Side-chain replacements in an antibody Fv against a Bifidobacterium excisionase

The surface this antibody covers on the Bifidobacterium excisionase centres on an early helix and the short loop after it. From there it extends to the target's N-terminus and a nonpolar patch near its C-terminal end. All structures and outcomes here come from computer prediction, and real binding may differ.

Target sequence: MKDLPEISTPGDLARVSGISLGTLAYWRHSGTGPRYMKLGRLIRYRKNDVVVFFESSLRTSTAETA

Starting Fv: VH: QVQLQQPGSELVRPGASVKLSCKASGYDLAILAIHWVKQRPGQGLEWIGNILFATGETNYNEKFKRKATLTVDTSSNTAYMELSSLTSEDSAVYFCTVGILEYWGQGTSVTVSS VL: DVVMTQTPLSLPVSLGDQASISCRSSQSLLYDDGDSWLHWYLQKPGQSPKLLIYKASSRASGVPDRFSGSGSGTDFTLKISRVEAEDLGVYFCSQNFFDPYTFGGGTKLEIK

Predicted starting complex, target first:
Amino acid sequence: MKDLPEISTPGDLARVSGISLGTLAYWRHSGTGPRYMKLGRLIRYRKNDVVVFFESSLRTSTAETA
Amino acid sequence: QVQLQQPGSELVRPGASVKLSCKASGYDLAILAIHWVKQRPGQGLEWIGNILFATGETNYNEKFKRKATLTVDTSSNTAYMELSSLTSEDSAVYFCTVGILEYWGQGTSVTVSS
Amino acid sequence: DVVMTQTPLSLPVSLGDQASISCRSSQSLLYDDGDSWLHWYLQKPGQSPKLLIYKASSRASGVPDRFSGSGSGTDFTLKISRVEAEDLGVYFCSQNFFDPYTFGGGTKLEIK
Repeated sequence: MKDLPEISTPGDLARVSGISLGTLAYWRHSGTGPRYMKLGRLIRYRKNDVVVFFESSLRTSTAETA
Repeated sequence: QVQLQQPGSELVRPGASVKLSCKASGYDLAILAIHWVKQRPGQGLEWIGNILFATGETNYNEKFKRKATLTVDTSSNTAYMELSSLTSEDSAVYFCTVGILEYWGQGTSVTVSS
Repeated sequence: DVVMTQTPLSLPVSLGDQASISCRSSQSLLYDDGDSWLHWYLQKPGQSPKLLIYKASSRASGVPDRFSGSGSGTDFTLKISRVEAEDLGVYFCSQNFFDPYTFGGGTKLEIK
């Protein structure tokens, strides 16, 4: 997470994570991804919300894959 | 700094399966997608697919969907790709890579011996 | 699938020459933020690809400023202002805007 800006664009998150812009858009649409801010037409992610989402998913993935 | 460790080579028989490893270190892996790329000798690069380390969610190139299976082991920080029903067409170097494909393992050379 | 077409396939040069490599995509790689999601790599024999330029024009860390990328949408160029011996190898463009990710066929930069 060191390279993720405190306020990230979808492009920043795609670059750091390797997750495609299409996947991030689908997650926003379906409500299954990190929390985000919608500032008019602009999408922004807080770094902490991204970290919380992935850290929560990691524990969930480990616990639920049994 | 991200480091991706792959075994150097695998010799396998036609019709068998092989499971290639990619051990990641030196970074917080929670948000990373790990990508796999095939390169046959003297040929270009083909994207096989990726897997999200935290969730195990996969996205495959349709060309490889029946050939490759991607998994992760979060306890060992290792991604795996299993190649099934091996033929000579599967003889190649297989790289793992992360980010926008900016950090690469050294690649595993798979040789399918007929 | 997005087709990435590189030209030339082989580019013989003398050390110190300028080199220019073209990459064209079958679909626009321009995202809403004004960036084009086109990347350039160098692969030396027996090595993994090394990222040189990302998002058409941004140099990766540690890449000399003699490498520059330009273009937007579908037409992209990589330039090397003065070729050095360590620049020899095969150059690839790639796109990761559309699934599946696809690569150009490569351009071999070699001594005349």

Binder residues carry H: for the heavy chain or L: for the light chain, and unprefixed residues belong to the target. Numbering is sequential along each chain, with no antibody scheme applied.

At the start, H:A33 and H:H35 hydrogen-bond to the backbone of S17 and G18. H:I31 rests on M1 and F54, H:L52 on I19 and W27, and H:I100 on R15, while light-chain aromatics gather around L21. Each trial makes one replacement in the best design so far, called the reference.

Trial 1. In the model, A to S at position H:30 appears to be neutral. This CDR-H1 alanine only grazes F54, and serine brushes M1 and F54. A position so lightly engaged probably has room for a hydroxyl but little use for one. The starting design remains the reference.

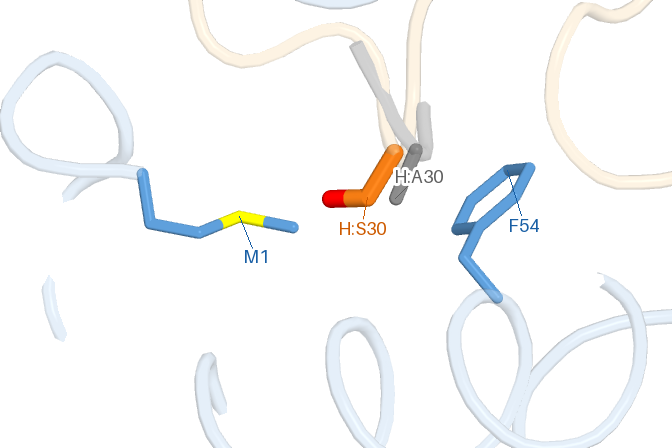
A to S at H:30 near M1 and F54, with the old side chain gray, the new one orange and target residues blue. In every panel, a dashed line is a polar contact in that particular model; the text goes by what most predictions agree on, which may be fewer bonds.

Trial 2. With A to F at position H:33, the predicted interaction suffers. This CDR-H1 alanine lies against G18 and shares a backbone hydrogen bond with S17. Phenylalanine leaves the binder's placement uncertain, so its contacts cannot be read. A ring may not fit where two backbones come so close, and alanine stays.

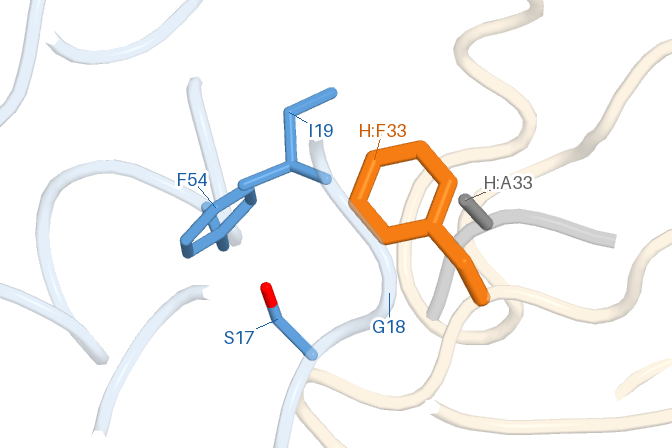
A to F at H:33, shown with S17, G18, I19 and F54.

Trial 3. The variant with E to Q at position H:57 is predicted to bind about as well as the reference. Both side chains only skim W27 from CDR-H2, suggesting that the negative charge matters little. Elsewhere, L:W37 gains packing on R15 and L:D99 a hydrogen bond to S20, without net benefit. The reference stands.

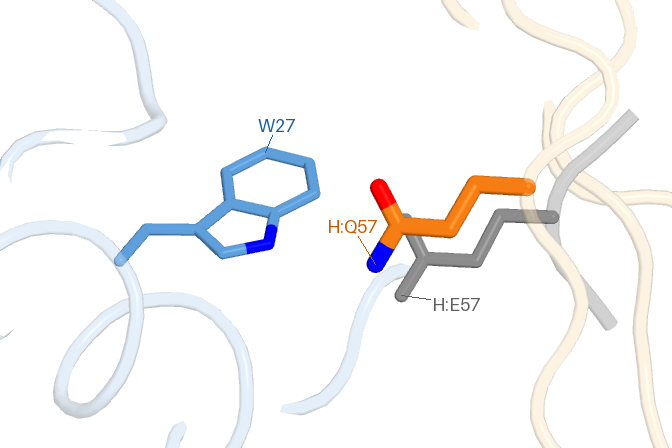
E to Q at H:57, shown with W27.

Trial 4. After A to Q at position H:54, modelled binding is preserved. In CDR-H2, alanine packs on L58 and its backbone hydrogen-bonds to S61, whereas glutamine lies against the target's F54. H:T55 also reaches S57, and L:D99 bonds to S20 and T23. The exchanges seem to balance, and the replacement is not kept.

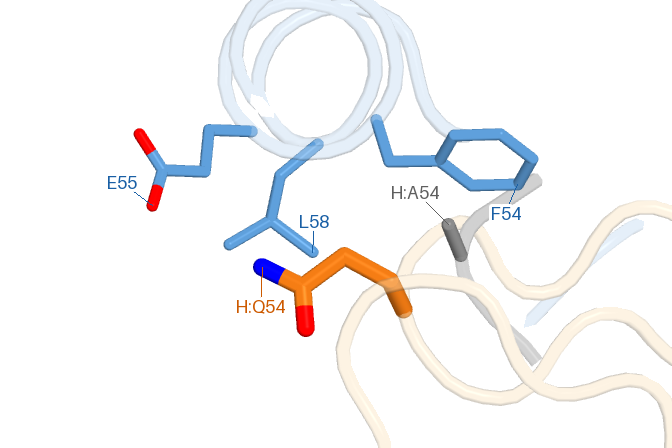
A to Q at H:54, shown with the target's F54, E55 and L58.

Trial 5. F to N at position L:97 is expected to give binding on par with the reference. The CDR-L3 ring sits against L21, which asparagine hardly reaches. Losing a nonpolar contact often costs something, but L:Y31 and L:W37 may cover this leucine well enough. The reference is unchanged.

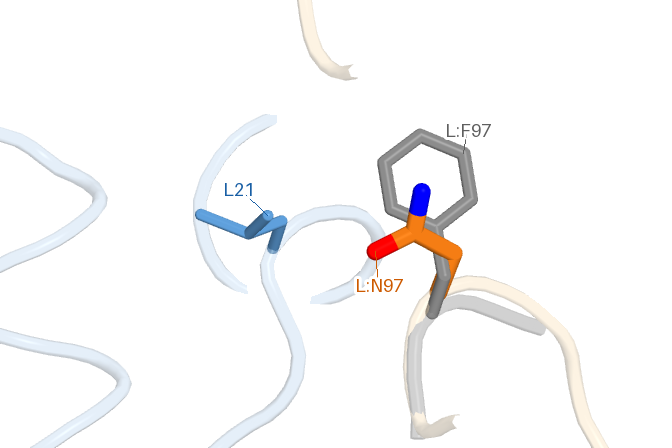
F to N at L:97, shown with L21.

Trial 6. Y to F at position H:27 appears to make no difference to predicted binding. Neither ring in this CDR-H1 position keeps a steady hold on the target, and the hydroxyl seems dispensable. New hydrogen bonds join the L:F97 backbone to G22 and L:D99 to S20 and T23, while the one from H:A54 to S61 disappears. Tyrosine stays.

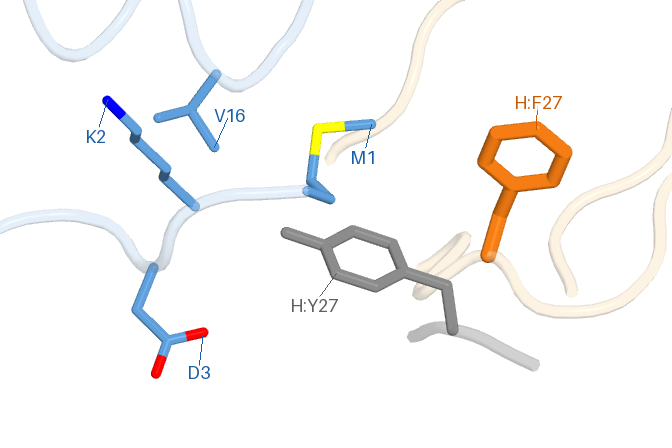
Y to F at H:27, shown with M1, K2, D3 and V16.

Trial 7. With E to M at position H:57, the modelled interaction is essentially unaffected. Methionine settles on W27, which glutamate only skims. H:T55 meets S57, L:D99 bonds to S20 and T23, and H:A54 loses its bond to S61. Although methionine suits an aromatic neighbour, the added packing brings no net gain, and the reference holds.

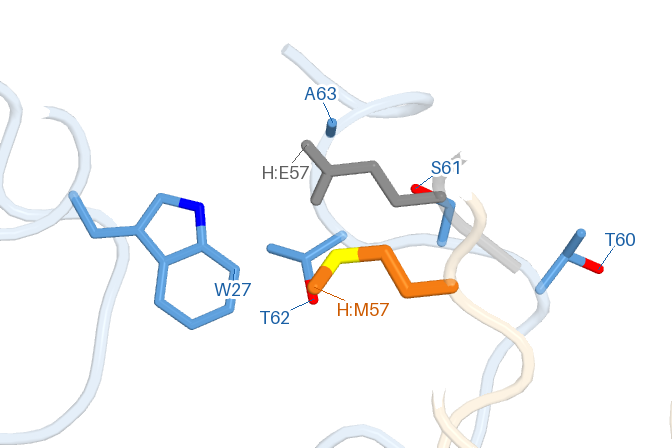
E to M at H:57, shown with W27 and the stretch from T60 to A63.

Trial 8. The variant with Y to N at position H:27 is predicted to bind far more tightly than the reference. Like tyrosine, asparagine has no lasting target contact. However, neighbouring H:D28 gains a hydrogen bond to the K2 backbone, and H:A54 now packs on F54. Since phenylalanine was neutral, trading the ring for a small polar group may let CDR-H1 settle more favorably. This design becomes the reference.

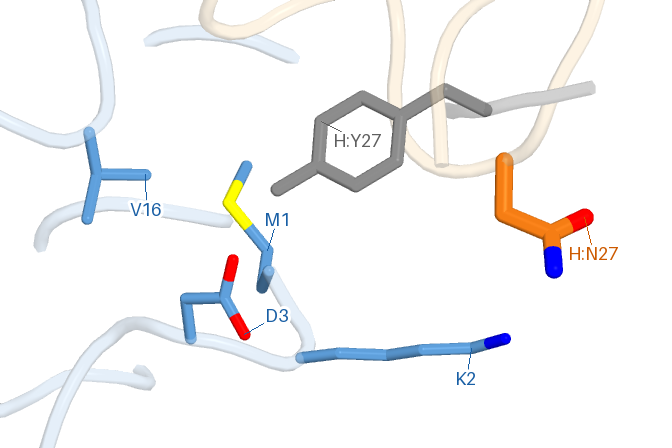
Y to N at H:27, shown with M1, K2, D3 and V16.

Trial 9. After A to N at position H:33, computed binding is greatly diminished. The close fit of alanine against S17 and G18 gives way to a complex the model cannot place reliably. Asparagine is much smaller than phenylalanine, yet it may still crowd the loop or bury an amide without partners. Alanine is retained.

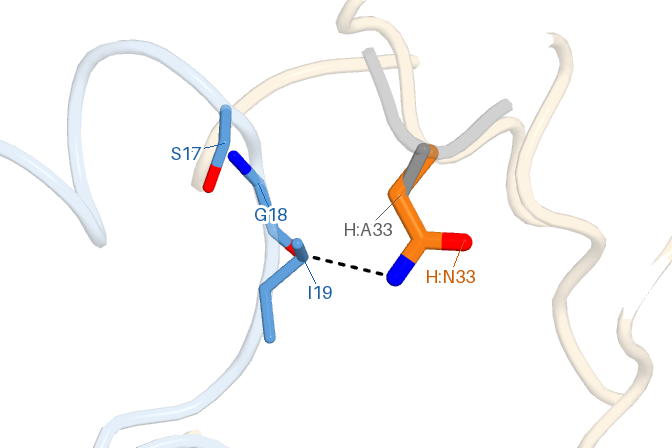
A to N at H:33, shown with S17, G18 and I19.

Trial 10. A to P at position H:33 is expected to give much weaker binding than the reference, and again no dependable arrangement emerges. Proline restricts the backbone and lacks an amide hydrogen, either of which could spoil the pairing with S17. Together, the replacements here suggest a need for both a small side chain and an ordinary backbone. The reference stays.

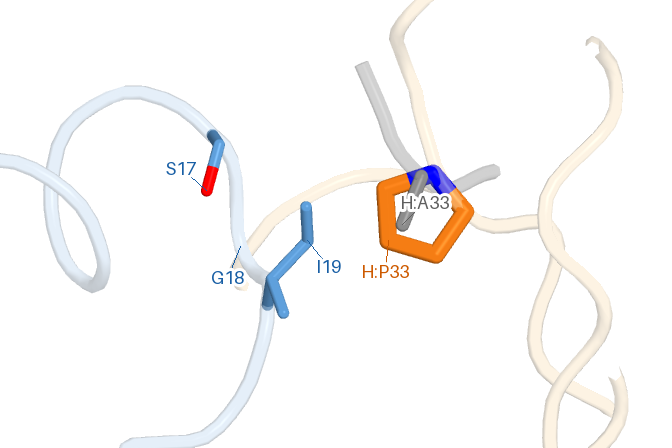
A to P at H:33, shown with S17, G18 and I19.

Trial 11. In the model, F to R at position H:53 appears to compromise binding. The CDR-H2 phenylalanine packs on L58, but arginine scarcely meets it, and the binder shifts. H:D28 loses its hold on M1 and K2, while H:N27 moves onto M1 and H:L29 and H:L32 onto F54. A charged group is probably a poor partner for this leucine, and the replacement is dropped.

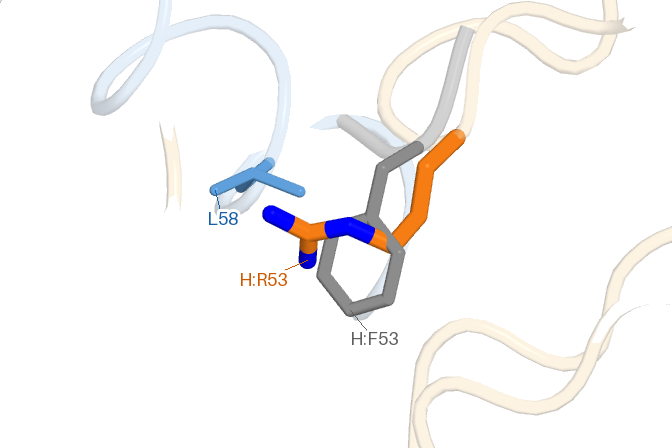
F to R at H:53, shown with L58.

Trial 12. With I to V at position H:31, the predicted interaction suffers. In the reference, this CDR-H1 isoleucine nestles among M1, L13, S17, V50 and F54. Valine, one carbon smaller, keeps M1, S17 and F54 but no longer reaches L13 or V50. It probably underfills this largely nonpolar pocket, so isoleucine stays.

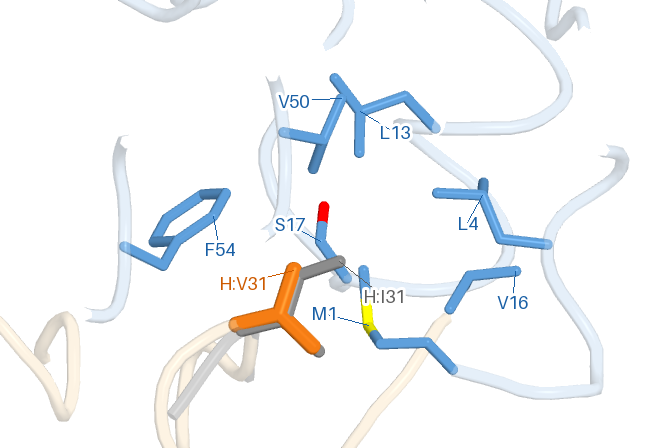
I to V at H:31, shown with M1, L13, S17, V50 and F54.

Trial 13. The variant with I to L at position H:31 is predicted to bind far less tightly than the reference. Leucine also misses L13 and V50, touching V16 instead, and the bond from H:D28 to K2 is lost. Leucine matches isoleucine in size and valine matches its branching, so the pocket seems to require both features. The reference is unchanged.

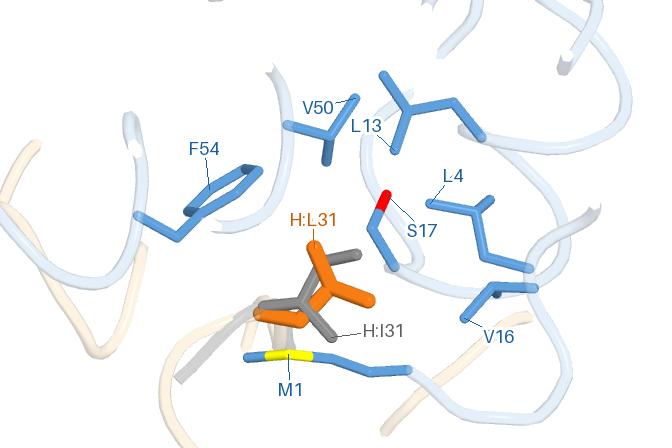
I to L at H:31, shown with M1, L13, V16, S17, V50 and F54.

Trial 14. After I to Y at position H:100, modelled binding is sharply diminished. Both side chains pack on R15 from CDR-H3, and the H:D28 bond to K2 disappears. These contacts hardly explain so large a drop. Tyrosine often pairs well with arginine, but its ring may be too bulky here, and it is not kept.

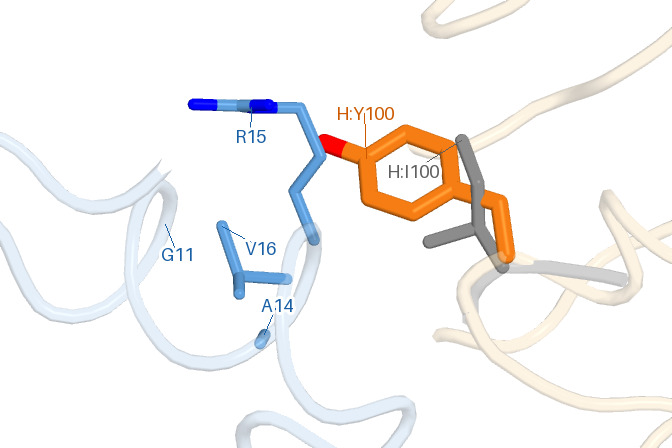
I to Y at H:100, shown with G11, A14, R15 and V16.

Trial 15. Y to P at position L:31 is expected to give weaker binding than the reference. The CDR-L1 tyrosine covers L21, which proline only brushes. L:Y101 gains packing on S20, and H:D28 again lets go of K2. Since the ring at L:97 could be spared, either this ring matters more or proline disturbs the loop. Tyrosine is retained.

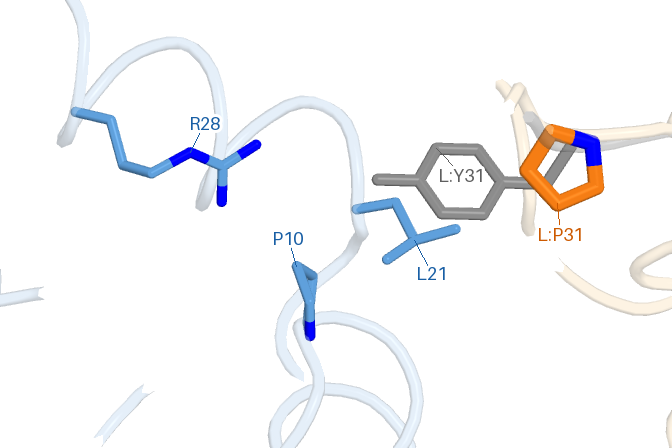
Y to P at L:31, shown with P10, L21 and R28.

Trial 16. In the model, G to I at position H:99 appears to compromise binding severely. This CDR-H3 glycine lies lightly along R15, V16, S17 and G18. Isoleucine packs on V16 alone, and H:A30 gains contact with F54. Having no side chain may be what lets the loop approach so closely, and glycine stays.

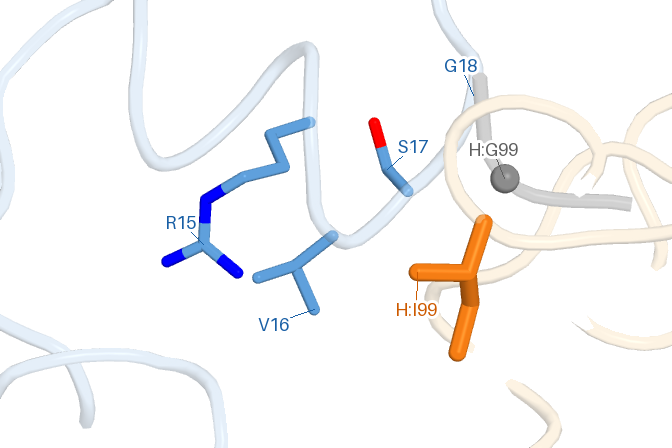
G to I at H:99, shown with R15, V16, S17 and G18.

Trial 17. With L to I at position H:52, the predicted interaction benefits. Both isomers pack on I19 and W27 from CDR-H2. H:E57 gains a hydrogen bond to W27 and H:T74 regains one to T62, perhaps because the different branching reseats the loop. The H:D28 bond to K2 is lost here too, so its loss alone probably does not explain the earlier declines. This replacement is kept.

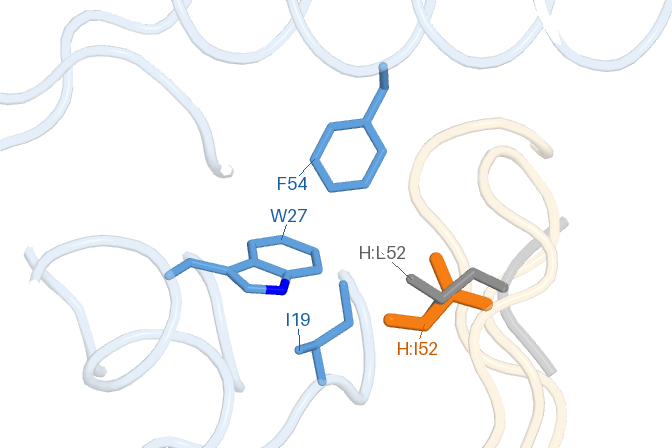
L to I at H:52, shown with I19, W27 and F54.

The best design overall combines Y to N at position H:27 with L to I at position H:52. It is predicted to bind far better than the start, though confidence in its modelled interface is only moderate.

Final Fv: VH: QVQLQQPGSELVRPGASVKLSCKASGNDLAILAIHWVKQRPGQGLEWIGNIIFATGETNYNEKFKRKATLTVDTSSNTAYMELSSLTSEDSAVYFCTVGILEYWGQGTSVTVSS VL: DVVMTQTPLSLPVSLGDQASISCRSSQSLLYDDGDSWLHWYLQKPGQSPKLLIYKASSRASGVPDRFSGSGSGTDFTLKISRVEAEDLGVYFCSQNFFDPYTFGGGTKLEIK

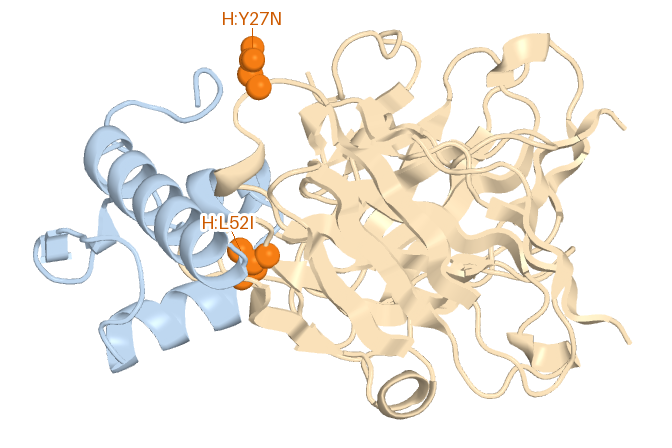
The whole final complex, with the target pale blue, the binder pale orange and the side chains that differ from the start as orange spheres.

Against this target, the predictions favor a close approach to the stretch from R15 to G18, with alanine at H:33 and glycine at H:99. Around that centre they favor well-fitted nonpolar side chains: isoleucine at H:31 among M1, L13 and F54, at H:52 on I19 and W27, and at H:100 on R15. Aromatic rings are preferred at H:53 on L58 and at L:31 on L21. Just off the interface, H:27 does better with a small polar asparagine than with either ring tried. H:H35, H:T74, L:W37 and L:Y54 also make contacts but are untested, while H:30, H:54, H:57 and L:97 tolerate the replacements tried.

The predictions disfavor added bulk at H:33, H:99 or H:100, proline at H:33 or L:31, and arginine facing L58. They also caution against treating similar side chains as interchangeable, since even valine and leucine fall short of isoleucine at H:31.